User: The target is segregation and condensation protein A from Leptospira, possibly a single domain of it: MIKPHKYLNLDLSILNISAFILQDLKKNSILSYNDVINSSINKFGENVKDTIPFALSFLFMLDKIEYLGNELDAFQLKGYLIETQ

The starting nanobody, numbered sequentially along its chain, is: QVQLVQSGGGLVQAGGSLRLSCAASVRLSSIYNMGWYRQAPGKQRELVADISSSGSTKYADSGKGRFTISRDNAKNTVYLQMNRLKPEDTAVYYCHAIWRSGILRQAWGQGTQVTVSS

Co-folded model of the target and the binder:
Amino acid sequence: MIKPHKYLNLDLSILNISAFILQDLKKNSILSYNDVINSSINKFGENVKDTIPFALSFLFMLDKIEYLGNELDAFQLKGYLIETQ
Amino acid sequence: QVQLVQSGGGLVQAGGSLRLSCAASVRLSSIYNMGWYRQAPGKQRELVADISSSGSTKYADSGKGRFTISRDNAKNTVYLQMNRLKPEDTAVYYCHAIWRSGILRQAWGQGTQVTVSS
């Protein structure tokens, strides 16, 4: 019997990593790409490294994060700037 | 840890100029990036200009050619020179800095109002 859990596990991994990244951004306000990689590997193990770009793309698609491309290669929560007043 | 003290701003007629200043509580060489954002009523805060510790600058299209960001390491201060101001430049301007203390950190100045009358 073929279980569909392989694709479901990938989707759950993206969702879990995405939720963790959002929580990390709430705590730390700004994360570089390397910060996201290091914290995600520390939480989930090195096997998630290849999934992180997909989790970030998912968060962009949902309009949850924005990119700071001023040589920092860094991310923050969408709306962060409005709420820091 | 890093504190930013803003000065400058105010009311100016269209076509006029203003210089905004932002002094940091630490040496600028310890700060990766400093710059200016602005927020008009009903809009999101947007980048205006920034400058890296290496001196590399970036400008938003809305102010390109009219605004110049610079730094004075001796005074620990970053400046935004704004020329040929338009009513559309009316906003609260915020100084911003990014540094690393373990992870990246950021700080904001209190904001200063710039009002450009037609």

Advisor: All structures and binding changes here are computed predictions, not experimental observations.

User: Is I103L a favourable swap for binding the target?

Advisor: Yes, it is predicted to be favourable, and this mutant becomes the reference. In the binder's CDR3, Ile103 rests against the target's Asn28, while leucine also reaches Asp35. Moving the branch farther from the backbone may improve the fit. The binder's Trp108 also gains a hydrogen bond to target Tyr80.

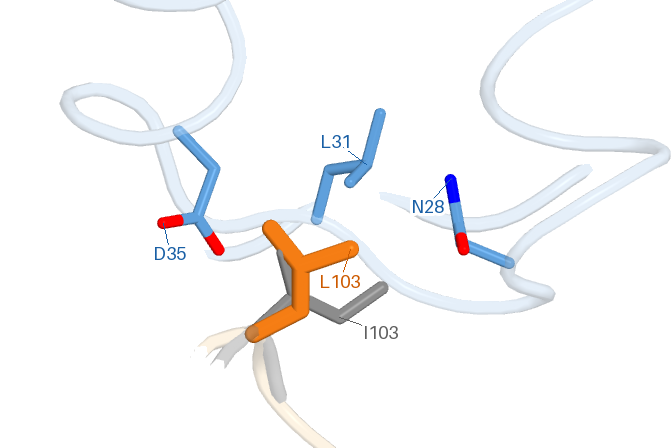
I103L beside target Asn28, Leu31 and Asp35, with the old side chain gray, the new one orange and target residues blue. In every panel, a dashed line is a polar contact in that particular model; a bond that most other predictions lack is treated as absent in the text.

User: Would the S52L mutant lose grip on the target?

Advisor: Yes, its modelled grip loosens. Ser52 in CDR2 hydrogen-bonds to target Glu71, whereas leucine can only lean against it, probably a poor trade beside a carboxylate. The bond from Trp108 to Tyr80 disappears too.

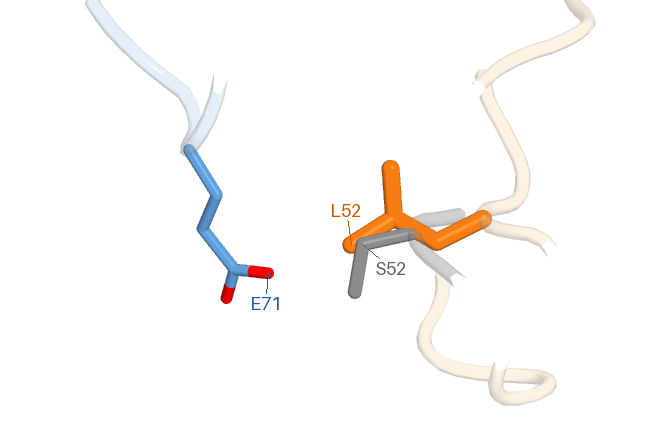
S52L next to target Glu71.

User: Does L104V give the target a stronger partner than the reference?

Advisor: No, a much weaker one is predicted. Leu104 in CDR3 sits against target Ile30 and Ser32. Valine may be too short to fill that space, but the mutant has no reliable modelled arrangement, so its contacts are unknown.

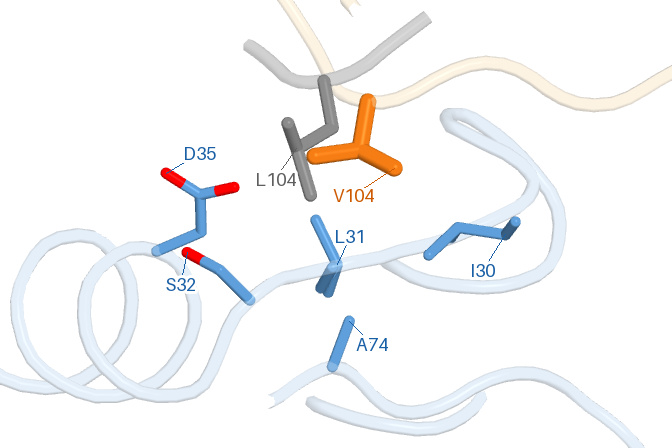
L104V among target Ile30, Ser32 and Asp35.

User: If L103K were the only difference from the reference, would binding remain the same?

Advisor: No, it is expected to decrease. Leu103 touches target Asn28 and Asp35. Lysine could in principle pair with the aspartate, but this mutant cannot be placed with confidence. The spot may prefer an uncharged side chain.

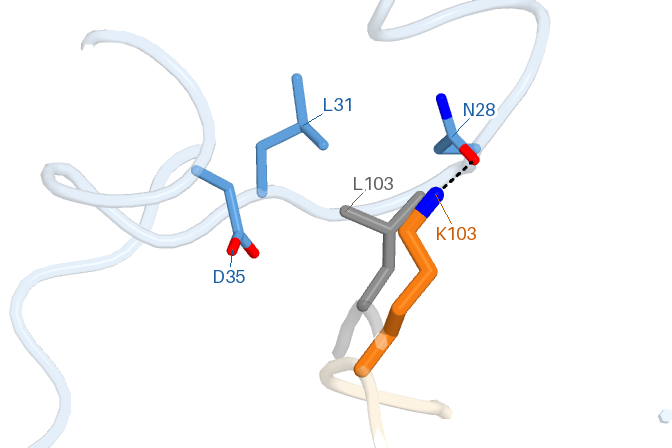
L103K near target Asn28 and Asp35.

User: Is L104R a favourable change?

Advisor: No, it is predicted to be highly unfavourable. Again no trustworthy binding geometry emerges to replace leucine's packing on target Ile30 and Ser32. Together with valine, this suggests the site needs both leucine's size and its nonpolar character.

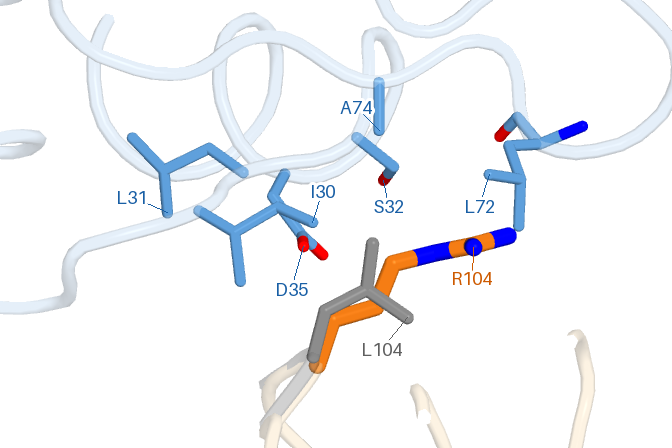
L104R laid onto the reference's pose, near target Ile30, Ser32 and Leu72.

User: Would S56L weaken the binder's hold?

Advisor: Yes, the predicted hold weakens. Ser56 in CDR2 only grazes target Glu71, and leucine presses against it, possibly an unwelcome greasy neighbour for an acid. The binder's Arg45 gains a salt bridge to target Glu66, but its Gln106 and Trp108 lose contacts with Tyr80.

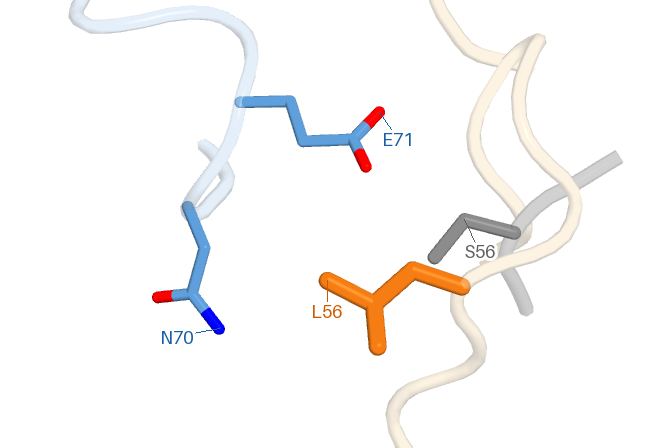
S56L beside target Asn70 and Glu71.

User: Does N33Y make a stronger partner?

Advisor: No, a weaker one by prediction. Asn33 in CDR1 lies against target Leu72, and tyrosine touches Glu71 as well. However, Gln106 loses its packing on target Tyr80, and Trp108 its hydrogen bond there. The larger ring may nudge the binder out of position.

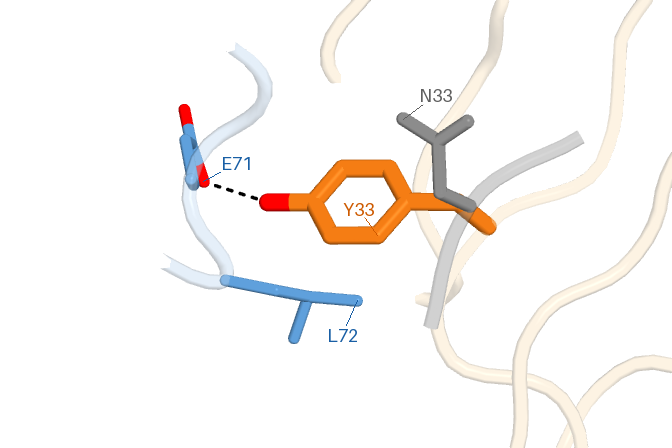
N33Y with target Glu71 and Leu72.

User: With S56K alone, would binding stay the same?

Advisor: Yes, predicted binding is about the same, so the reference stands. Lysine rests on target Glu71, which serine merely brushes, but forms no salt bridge. Its charge may suit that neighbour better than leucine does, without improving on serine.

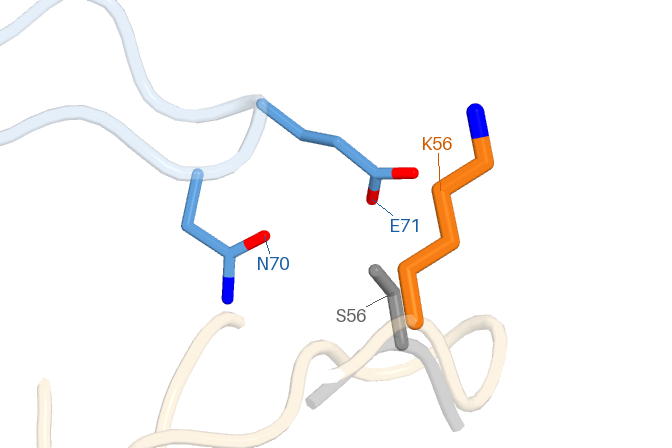
S56K beside target Asn70 and Glu71.

User: Is S54N favourable?

Advisor: No, it is computed to be unfavourable. Ser54 in CDR2 hydrogen-bonds to target Glu71, which asparagine scarcely reaches. Ser52 loses its own bond to Glu71, and Trp108 its bond to Tyr80. Polarity alone seems insufficient, and serine's short hydroxyl probably supplies the necessary geometry.

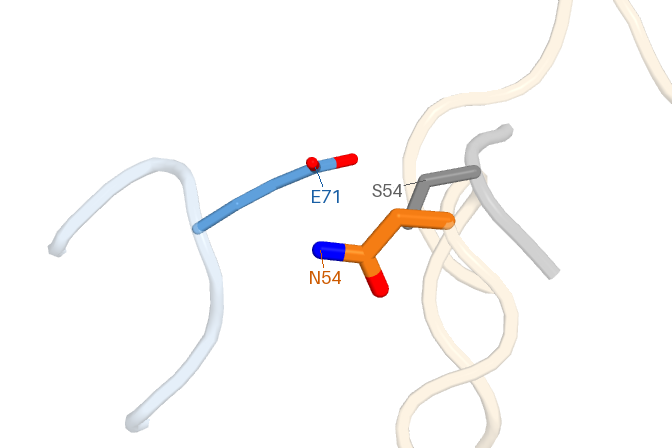
S54N next to target Glu71.

User: Would the Y32L mutant lose grip?

Advisor: No, its predicted grip tightens, and it becomes the reference, keeping Leu103. Both tyrosine and leucine at this CDR1 position contact target Leu72, but the binder shifts. In its framework, Tyr37 gains a hydrogen bond to target Gln76, while Gln39 meets Tyr80 and bonds to the Leu81 backbone. Leu103 leaves Asn28, and Gln106 and Trp108 each lose a contact with Tyr80. The smaller side chain may let the framework settle more favourably.

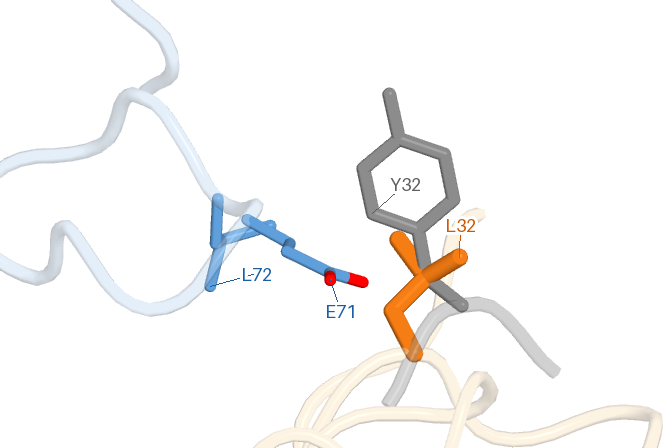
Y32L near target Glu71 and Leu72.

User: Does Q106L give the target a stronger partner?

Advisor: Yes, a stronger one is predicted, and this swap joins the other two in the reference. Gln106 in CDR3 hydrogen-bonds to target Ser29 and lies on Ile30, whereas leucine only skims these and Gln76, so local contacts do not explain the gain.

It may arise elsewhere: the binder's Asn33 bonds to the backbone of target Asn70, its Asp50 backbone bonds to Asn70, and its Tyr37 bonds to Glu66. Meanwhile, Leu32 stops packing against Leu72, and Asp50 against Asn70.

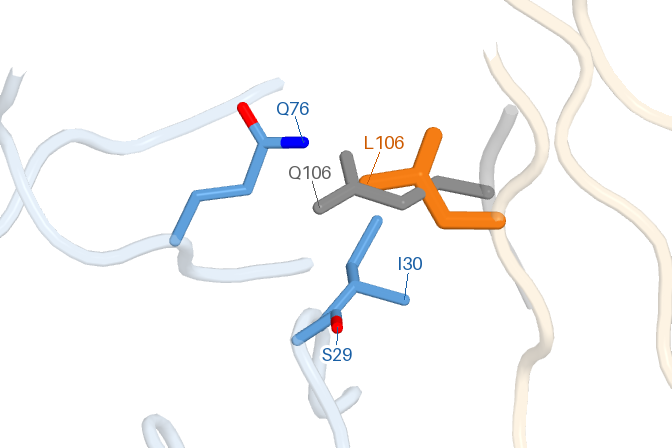
Q106L with target Ser29, Ile30 and Gln76.

User: If N33H were the only difference, would binding be unchanged?

Advisor: No, it is expected to fall sharply. Histidine keeps asparagine's bond to the target's Asn70 backbone and its contact with Leu72, and adds packing on Asn70. Yet the binder's Asp50 loses its backbone bond to Asn70, and Ser52 its packing on Glu71. The ring may crowd this loop.

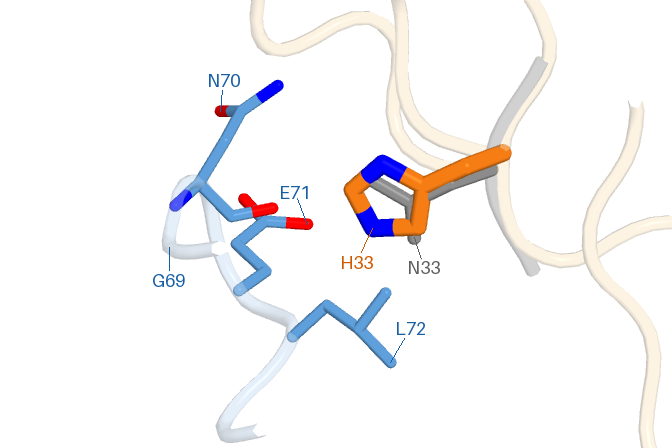
N33H against target Asn70, Glu71 and Leu72.

User: Is N33E a favourable swap?

Advisor: No, the prediction is strongly unfavourable, despite added contacts. Glutamate touches target Gly69, Asn70 and Leu72, and bonds to the backbone from Asn70 through Leu72. The binder's Tyr37, Arg45 and Ser56 gain contacts, but Tyr37 loses its bonds to Glu66 and Gln76, and Gln44 leaves Gly79. Negative charge near Glu71 may hurt, though tyrosine, histidine and glutamate all exceed asparagine in size, suggesting limited room.

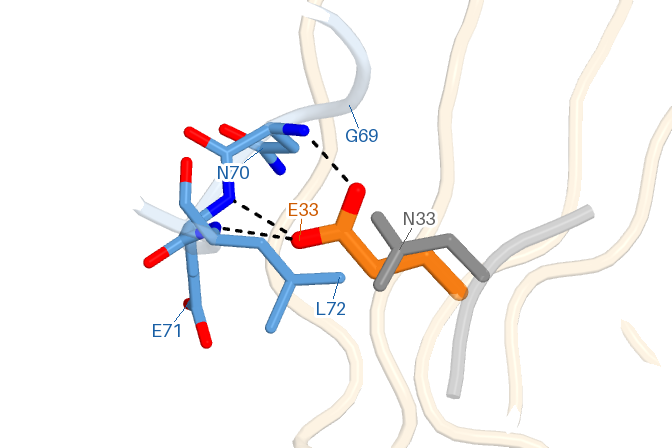
N33E along target Gly69, Asn70, Glu71 and Leu72.

User: Would R100Y loosen the binder's grip?

Advisor: Yes, the predicted grip loosens greatly. Arg100 in CDR3 forms a salt bridge with target Asp35, which neutral tyrosine cannot reproduce. That loss is the likely cause, although how this mutant would sit remains uncertain.

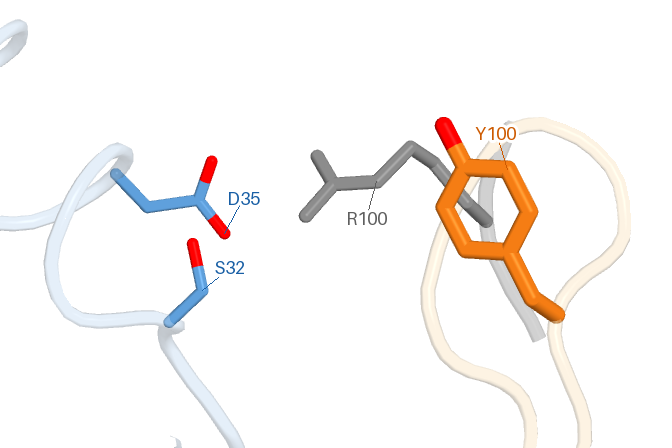
R100Y near target Ser32 and Asp35.

User: Does L103M make a stronger partner than the reference?

Advisor: No, a roughly equivalent one is predicted, so leucine stays. Leu103 now rests on target Asp35, and methionine also reaches Asn28, with no clear benefit. Both are uncharged and unbranched next to the backbone, which may be what this position prefers.

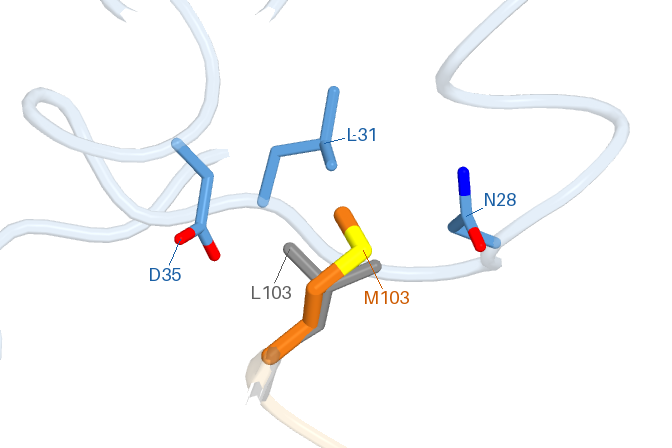
L103M beside target Asn28 and Asp35.

User: With only S52I changed, would binding remain the same?

Advisor: No, computed binding drops steeply. Serine bonds to and lies against target Glu71, while isoleucine touches Asn70 instead. The binder's Asn33 and Gln39 lose their bonds to the target backbone, and Arg45 leaves Leu81. New packing of Leu32 on target Leu72 and Trp108 on Ile82 does not compensate. As with leucine, the missing hydroxyl probably matters.

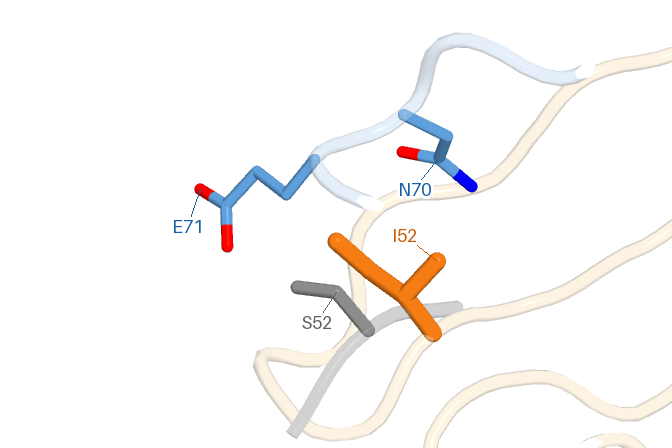
S52I next to target Asn70 and Glu71.

User: Which design comes out best?

Advisor: The Y32L+I103L+Q106L mutant, which is predicted to bind far better than the starting nanobody, with moderate confidence in its modelled interface.

Its sequence is: QVQLVQSGGGLVQAGGSLRLSCAASVRLSSILNMGWYRQAPGKQRELVADISSSGSTKYADSGKGRFTISRDNAKNTVYLQMNRLKPEDTAVYYCHAIWRSGLLRLAWGQGTQVTVSS

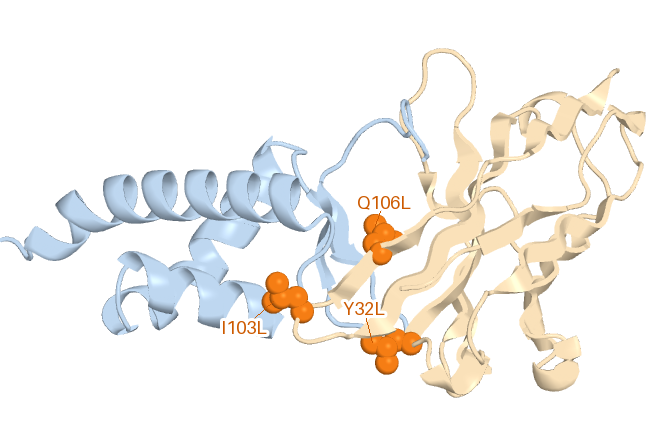
The final complex, with the target pale blue, the binder pale orange and the side chains changed by Y32L+I103L+Q106L as orange spheres.

User: What does this target want from a binder?

Advisor: In CDR3, the predictions favour a positive Arg100 opposite target Asp35, and a nonpolar Leu104 alongside Ile98 on the patch formed by target Ile30 and Leu72. Binder position 103 suits leucine or methionine.

Around target Asn70 and Glu71, they favour small hydrogen-bonding side chains: the binder's Asn33, Ser52 and Ser54, with serine or lysine at 56. Leucines at binder positions 32 and 106 appear to help indirectly, by changing how the nanobody sits.

The rest of the modelled interface is untested by swaps. The binder's Asp50 bonds to target Asn70, its Tyr37 and Arg45 engage Glu66, and its Gln39, Tyr94 and Trp108 gather around Leu81.

The predictions argue against greasy side chains facing target Glu71, larger residues at binder positions 33 and 54, lysine at 103, a shorter or charged residue at 104, and giving up the charge at 100. They also suggest that extra contacts at one position are worth little when hydrogen bonds nearby are lost.